The surface that this nanobody covers on its target, a TonB-dependent receptor plug domain-containing protein from Flavobacterium, spans strands, helices and neighbouring loops. The structures and binding outcomes described here all come from computation, not measurement.

Target sequence: MRTIIIAIISLLSFSMHSQNRYELQDQGKDKFYLSDFITQMADRKIIKTEPIIVIDGKPYRFQDLEKEKLPLYKNQIEKITLLDREKGIAIYGNFAEGGVVIVTTNKKENSGSHE

Starting nanobody: QVQLQESGGGLVQAGGSLRLSCAASGRIDRYTFLGWYRQAPGKEREFVATISRNGTTMYADSVKGRFTISRDNAKNTVYLQMNSLKPEDTAVYYCAAIKLTPGDGDLLMLFLNIYWGQGTQVTVSS

The predicted pose of the binder on its target:
């Protein structure tokens, strides 16, 4: 009786794609602050994993972030608010299939009005 | 609260241009977004373009490069310049003003109020 030795080559091509598209400019774990929040809200089914990000009124689509990081540091974030899919679609159409994450920064507009 | 009235629609040949106007009964600078939407017969209303309070614009892929949204706060008017029109641009076009407000019990989620105009017909013949 021959013993057949089957060598199983386990090729695990792990997707090394972290959530780089939603990474902040920070170093270390703080760069994941927003992507972790998005994951939490997607787990709660409030949004999906690929929301449009709006920073002080400027929209960044998931596709726009393939080649550039969000121009945002964790310490600039004053407030994060959400629109679910239905509300987001009402504003941006199908770009907001994943919902909308609205970031308000602590950077004030040039007011000059304190004169 | 605000009332919106569109104008400037009509019949145009393919490749032509139209400029839509949306006159508001009150100040438009207090709204988070102003936008244009359209509805073709038998279809759902679809996003065309938005402009934020700070002037940042976003366009549907089908109109990008051909349409331009703009606003004149002094005249309380929103515009849509439509160039290189195609038969598939045929629709009723609606202006909208959009206000986002915090929810009473959930500070994470926003309420959305949309104020619609009455619509103006755009027909693009081949």
């Amino acid at each position: 009786m021959r013993t057949i030795i089957i060598a199983i080559i386990s090729l695990l091509s792990f997707s090394m794609h972290s959530q780089n598209r939603y990474e902040l400019q920070d170093q270390g774990k703080d760069k994941f602050y927003l992507s972790d929040f998005i994951t939490q809200m997607a787990d709660r089914k409030i949004i999906k994993t690929e929301p449009i990000i709006v920073i002080d009124g400027k929209p960044y689509r998931f596709q726009d972030l393939e080649k550039e990081k969000l121009p945002l540091y964790k310490n600039q974030i004053e407030k994060i608010t959400l629109l679910d899919r239905e509300k987001g679609i009402a504003i941006y159409g199908n770009f907001a299939e994943g919902g909308v994450v609205i970031v308000t920064t602590n950077k004030k507009e040039n007011s000059g009005s304190h004169e | 609260q605000v009332q919106l009235q569109e104008s400037g629609g009509g019949l145009v040949q393919a490749g032509g241009s139209l400029r839509l106007s949306c006159a508001a009964s009150g100040r438009i600078d207090r709204y988070t977004f102003l936008g244009w939407y359209r509805q073709a017969p038998g279809k759902e209303r679809e996003f065309v373009a938005t402009i934020s309070r700070n002037g940042t614009t976003m366009y549907a892929d089908s109109v990008k490069g051909r349409f331009t949204i703009s606003r004149d706060n002094a005249k309380n008017t929103v515009y849509l310049q439509m160039n290189s029109l195609k038969p598939e641009d045929t629709a009723v076009y609606y202006c909208a003003a959009i206000k986002l407000t915090p929810g009473d019990g959930d500070l994470l989620m926003l309420f959305l109020n949309i104020y619609w105009g009455q619509g103006t017909q755009v027909t693009v013949s081949s």

Residues are numbered sequentially along each chain, not by an antibody scheme. Every substitution is in the binder, and each mutant is compared with its parent, the best design so far.

Problem: What does N54T do in CDR2?

Solution: The mutant is predicted to bind better and becomes the parent. Asparagine hydrogen-bonds to the backbone of target D56, whereas threonine has no steady partner here. Elsewhere, binder T50 replaces Y37 in bonding to the backbone of target I91, and some packing is gained and some lost. These exchanges do not clearly explain the improvement.

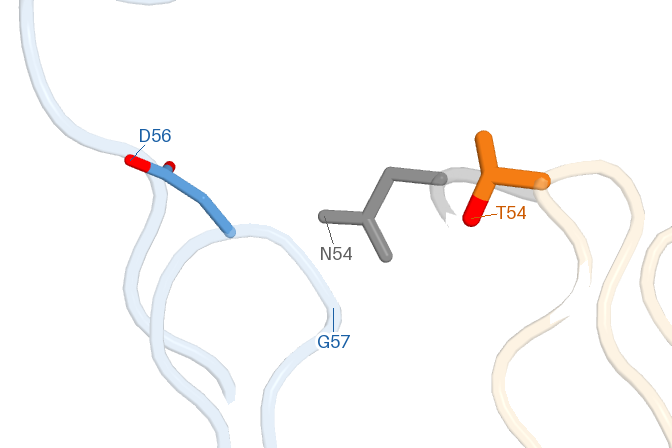
N54T is shown with the old side chain in gray, the new one in orange, and target D56 and G57 in blue. In every panel, a dashed line is a polar contact in that particular model; the text counts only contacts that most of the models share.

Problem: How does L110Y+I114L fare in CDR3?

Solution: It is far inferior by the score, and the binder cannot be placed reliably. In the parent, L110 rests on target T81 and L83 and shares a backbone hydrogen bond with target L82, while binder I114 only grazes target A90. Tyrosine may crowd the strand, though the two substitutions are not separated.

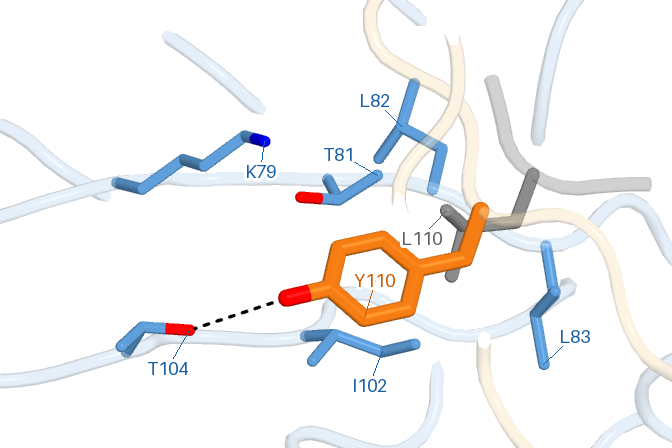
L110Y is shown with target T81, L82, L83 and I102.

Problem: What happens when F111K puts a charge in CDR3?

Solution: The predicted effect is neutral, and the parent stays. Phenylalanine only brushes target K87, and lysine makes no lasting contact, so the ring probably contributes little.

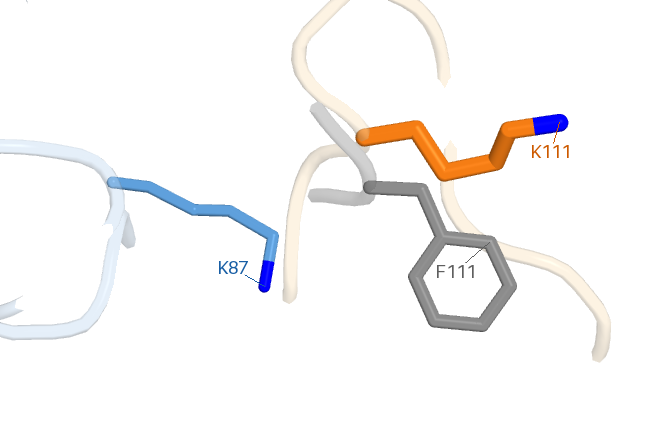
F111K is shown beside target K87.

Problem: What comes of F33M+M109F, in CDR1 and CDR3?

Solution: The mutant is predicted to bind much worse, with no dependable binding geometry. The parent's F33 lies against target I91 and Y92, and its M109 against target I46 and L82. Losing the first ring or adding a rigid one at 109 could each spoil the fit.

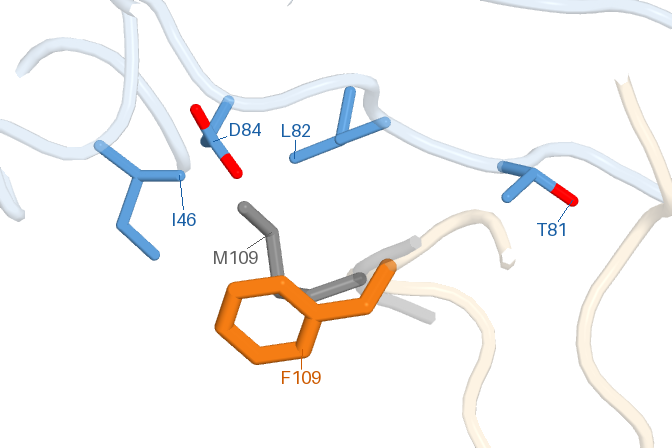
M109F is shown with target I46, T81, L82 and D84.

Problem: How does T50L+L110F, in CDR2 and CDR3, compare?

Solution: The predicted effect is strongly negative, and the binder's placement is again uncertain. Leucine lacks the hydroxyl with which binder T50 can bond to the backbone of target I91. Phenylalanine adds bulk where binder L110 meets target T81 and L83. Either could be responsible.

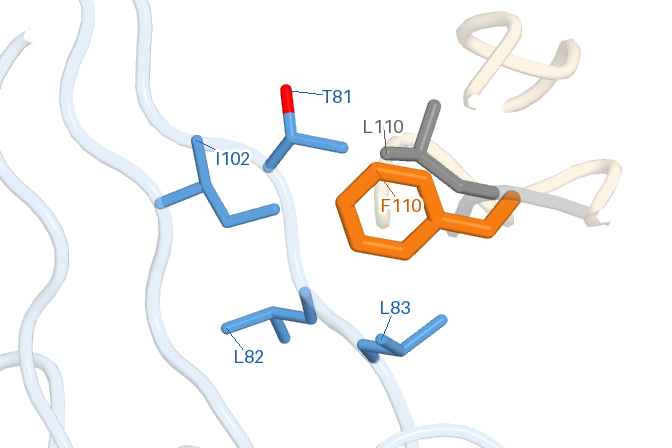
L110F is shown with target T81, L82, L83 and I102.

Problem: What if L108V+L110V shortens two CDR3 leucines?

Solution: The mutant is far inferior by the score. The valines still touch target L82 and L83, but both backbone hydrogen bonds to L82 vanish, as does binder 108's contact with target F37. Together, these shorter, beta-branched side chains may hold the loop out of line with the target strand.

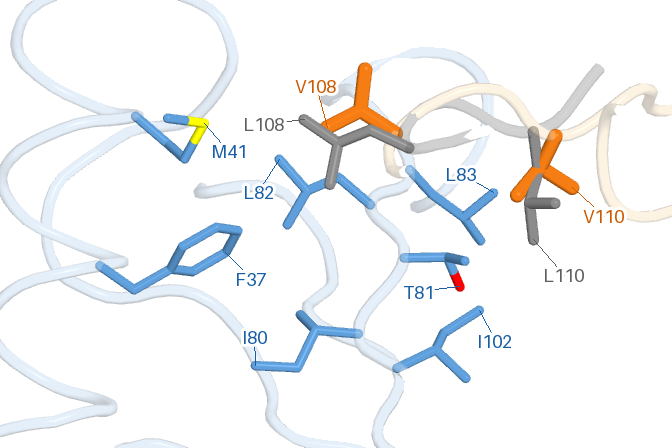
L108V+L110V is shown with target F37, T81, L82 and L83.

Problem: What follows from L110R+L112I in the same loop?

Solution: The mutant is predicted to bind far worse. Isoleucine retains the contacts with target K87 and I91 and adds L83. Arginine keeps target T81 but loses L83 and the backbone bond to L82, and the binder shifts. A long, charged side chain at 110 is the likelier cause, although it is not tested alone.

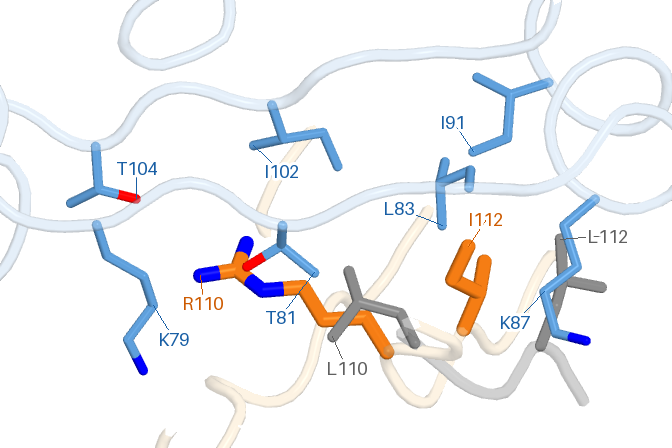
L110R+L112I is shown with target T81, L83, K87 and I91.

Problem: What is the effect of T56G+L108G, which removes side chains from CDR2 and CDR3?

Solution: The predicted effect is positive, and both glycines are carried forward. Binder 56 remains in only light contact with the target. G108 gives up target F37 but keeps its backbone bond to target L82, suggesting that the main chain matters most here. Binder Y37 gains contacts with target I91 as T50 and L100 lose some, and binder F47 reaches target F95. Added flexibility may help, but neither glycine can be credited alone.

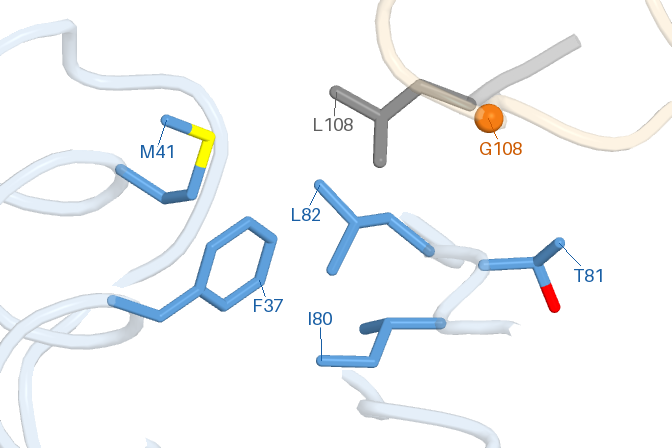
L108G is shown with target F37, M41 and L82.

Problem: How does M109L+F111K perform in CDR3?

Solution: It is superior by the score and becomes the parent. Leucine stays against target L82 but loses I46, and lysine skims target K87 as phenylalanine did. No new contact accounts for the gain. F111K alone is neutral in an earlier parent, which hints at a role for M109L without isolating it.

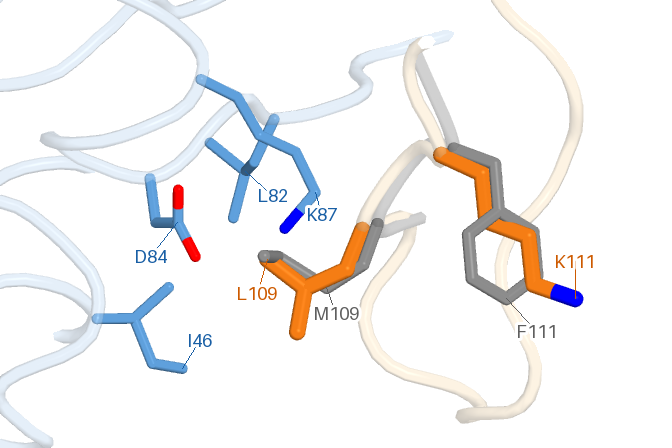
M109L+F111K is shown with target I46, L82, D84 and K87.

Problem: What does the polar substitution L109Q change?

Solution: Predicted binding is about the same, so leucine is kept. Glutamine leans on target I46 instead of L82, and one contact may compensate for the other.

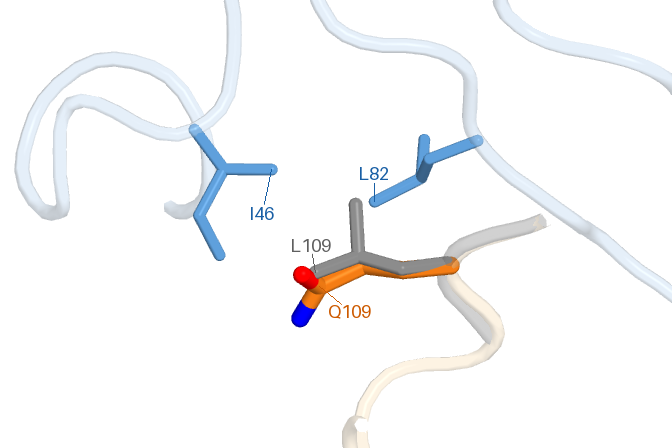
L109Q is shown with target I46 and L82.

Problem: What happens when S52Y adds a ring to CDR2?

Solution: The mutant is predicted to bind worse. Both residues touch target G57, but only serine hydrogen-bonds to its backbone. Tyrosine probably carries its hydroxyl too far out to make that bond.

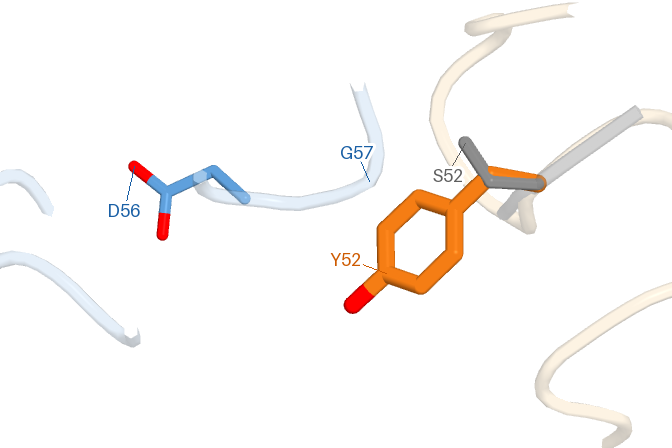
S52Y is shown with target D56 and G57.

Problem: Where does G56N+L112M, in CDR2 and CDR3, stand?

Solution: It is inferior by the score. Asparagine presses on target G57 and K58, which glycine only brushes, while methionine covers target K87 and I91 as leucine does. The contacts show no obvious loss, but the CDR2 loop may prefer glycine's backbone freedom.

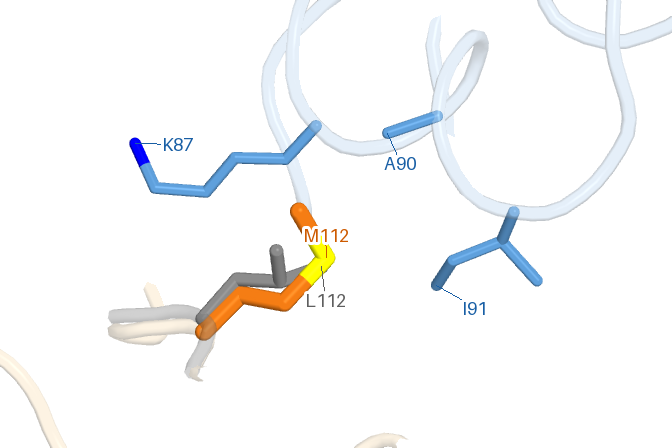
L112M is shown with target K87, A90 and I91.

Problem: What does G55D, a negative charge in CDR2, do?

Solution: The predicted effect is negligible, and the parent stays. Neither residue holds a contact with the target, so the charge presumably has little to act on.

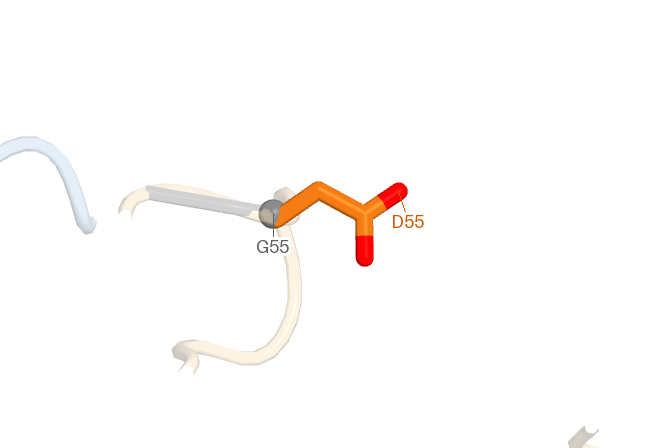
G55D is shown with no target residue near enough to draw.

Problem: How does L100W, a larger hydrophobic residue in CDR3, fare?

Solution: The predicted effect is strongly negative. Leucine touches only target L83, whereas tryptophan also reaches V54, I91 and I102. However, binder F33 loses its contact with target I91, so the large ring may disturb packing that is worth more than what it adds.

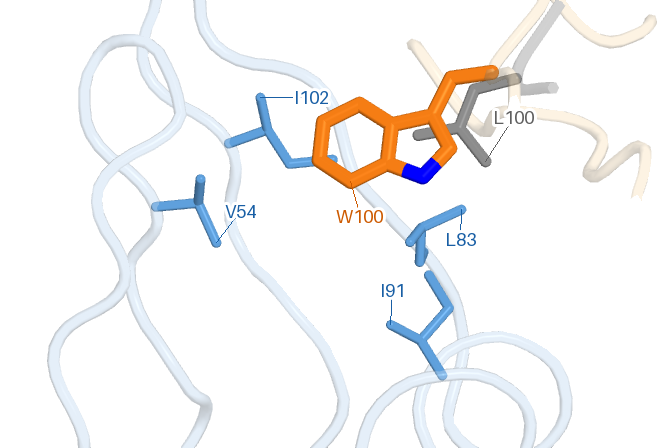
L100W is shown with target V54, L83, I91 and I102.

Problem: What results from G105D in CDR3?

Solution: The mutant is about level by the score and is not kept. Neither glycine nor aspartate steadily engages the target, which probably explains the tolerance.

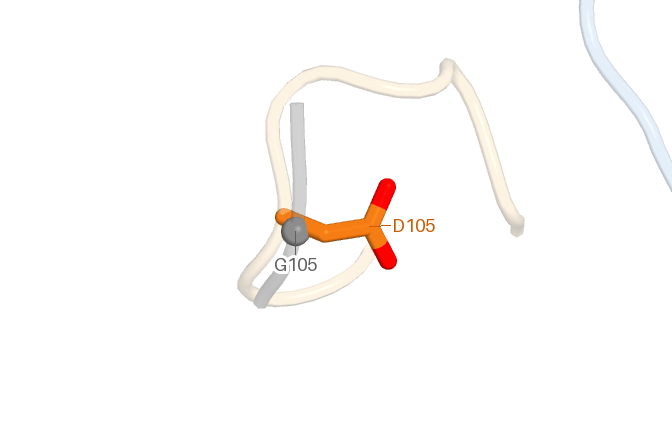
G105D is shown with no target residue in drawing range.

Problem: What does the CDR3 pair L109Q+L112M give?

Solution: Predicted binding is essentially unchanged, and the parent stays. Glutamine keeps target L82 and adds I46, while methionine preserves the contacts with target K87 and I91. Since L109Q alone is also neutral, L112M appears tolerated, pointing to G56N as the likelier liability in G56N+L112M.

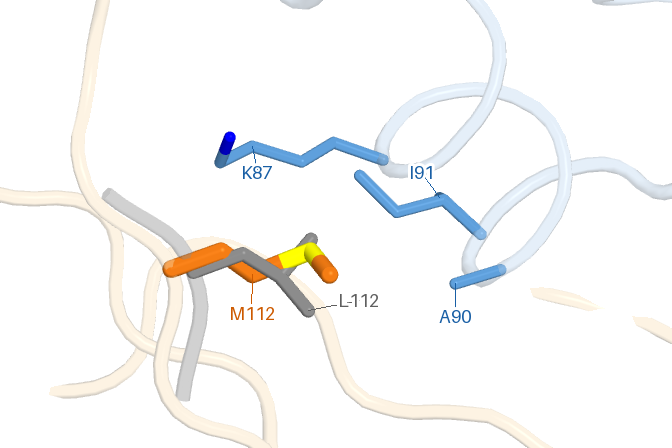
L112M is shown beside target K87, A90 and I91.

The best design overall is N54T+T56G+L108G+M109L+F111K. It is predicted to bind far better than the start, and its interface is modelled with confidence.

Final sequence: QVQLQESGGGLVQAGGSLRLSCAASGRIDRYTFLGWYRQAPGKEREFVATISRTGGTMYADSVKGRFTISRDNAKNTVYLQMNSLKPEDTAVYYCAAIKLTPGDGDLGLLKLNIYWGQGTQVTVSS

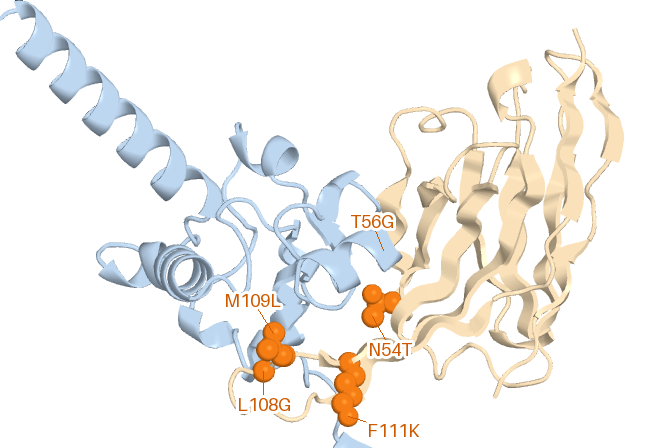
The final complex is shown with the target in pale blue, the binder in pale orange, and side chains that differ from the start as orange spheres.

The predictions favor a binder that covers the target's helical patch of I91, Y92 and F95 with aromatic and other hydrophobic side chains, here F33, Y37, F47, M58, I98 and L112. Binder Y37 also bonds to the backbone of target A90 and I91, and binder D61 forms a salt bridge with target R61.

Along the target strand, they favor backbone bonds from binder 108 and 110 to target L82, with glycine at 108 and leucines at 100 and 110. Binder 109 accepts leucine or glutamine, and 112 appears to accept methionine. In CDR2, small residues are preferred: serine at 52, glycine at 56, and threonine at 54, which bonds to the backbone of target D56 in the final model. Binder 55, 105 and 111 tolerate the charges tried.

The predictions argue against tyrosine at binder 52 and tryptophan at 100. They also suggest leaving L110 alone, since every mutant that replaces it, always alongside another substitution, is predicted to bind far worse.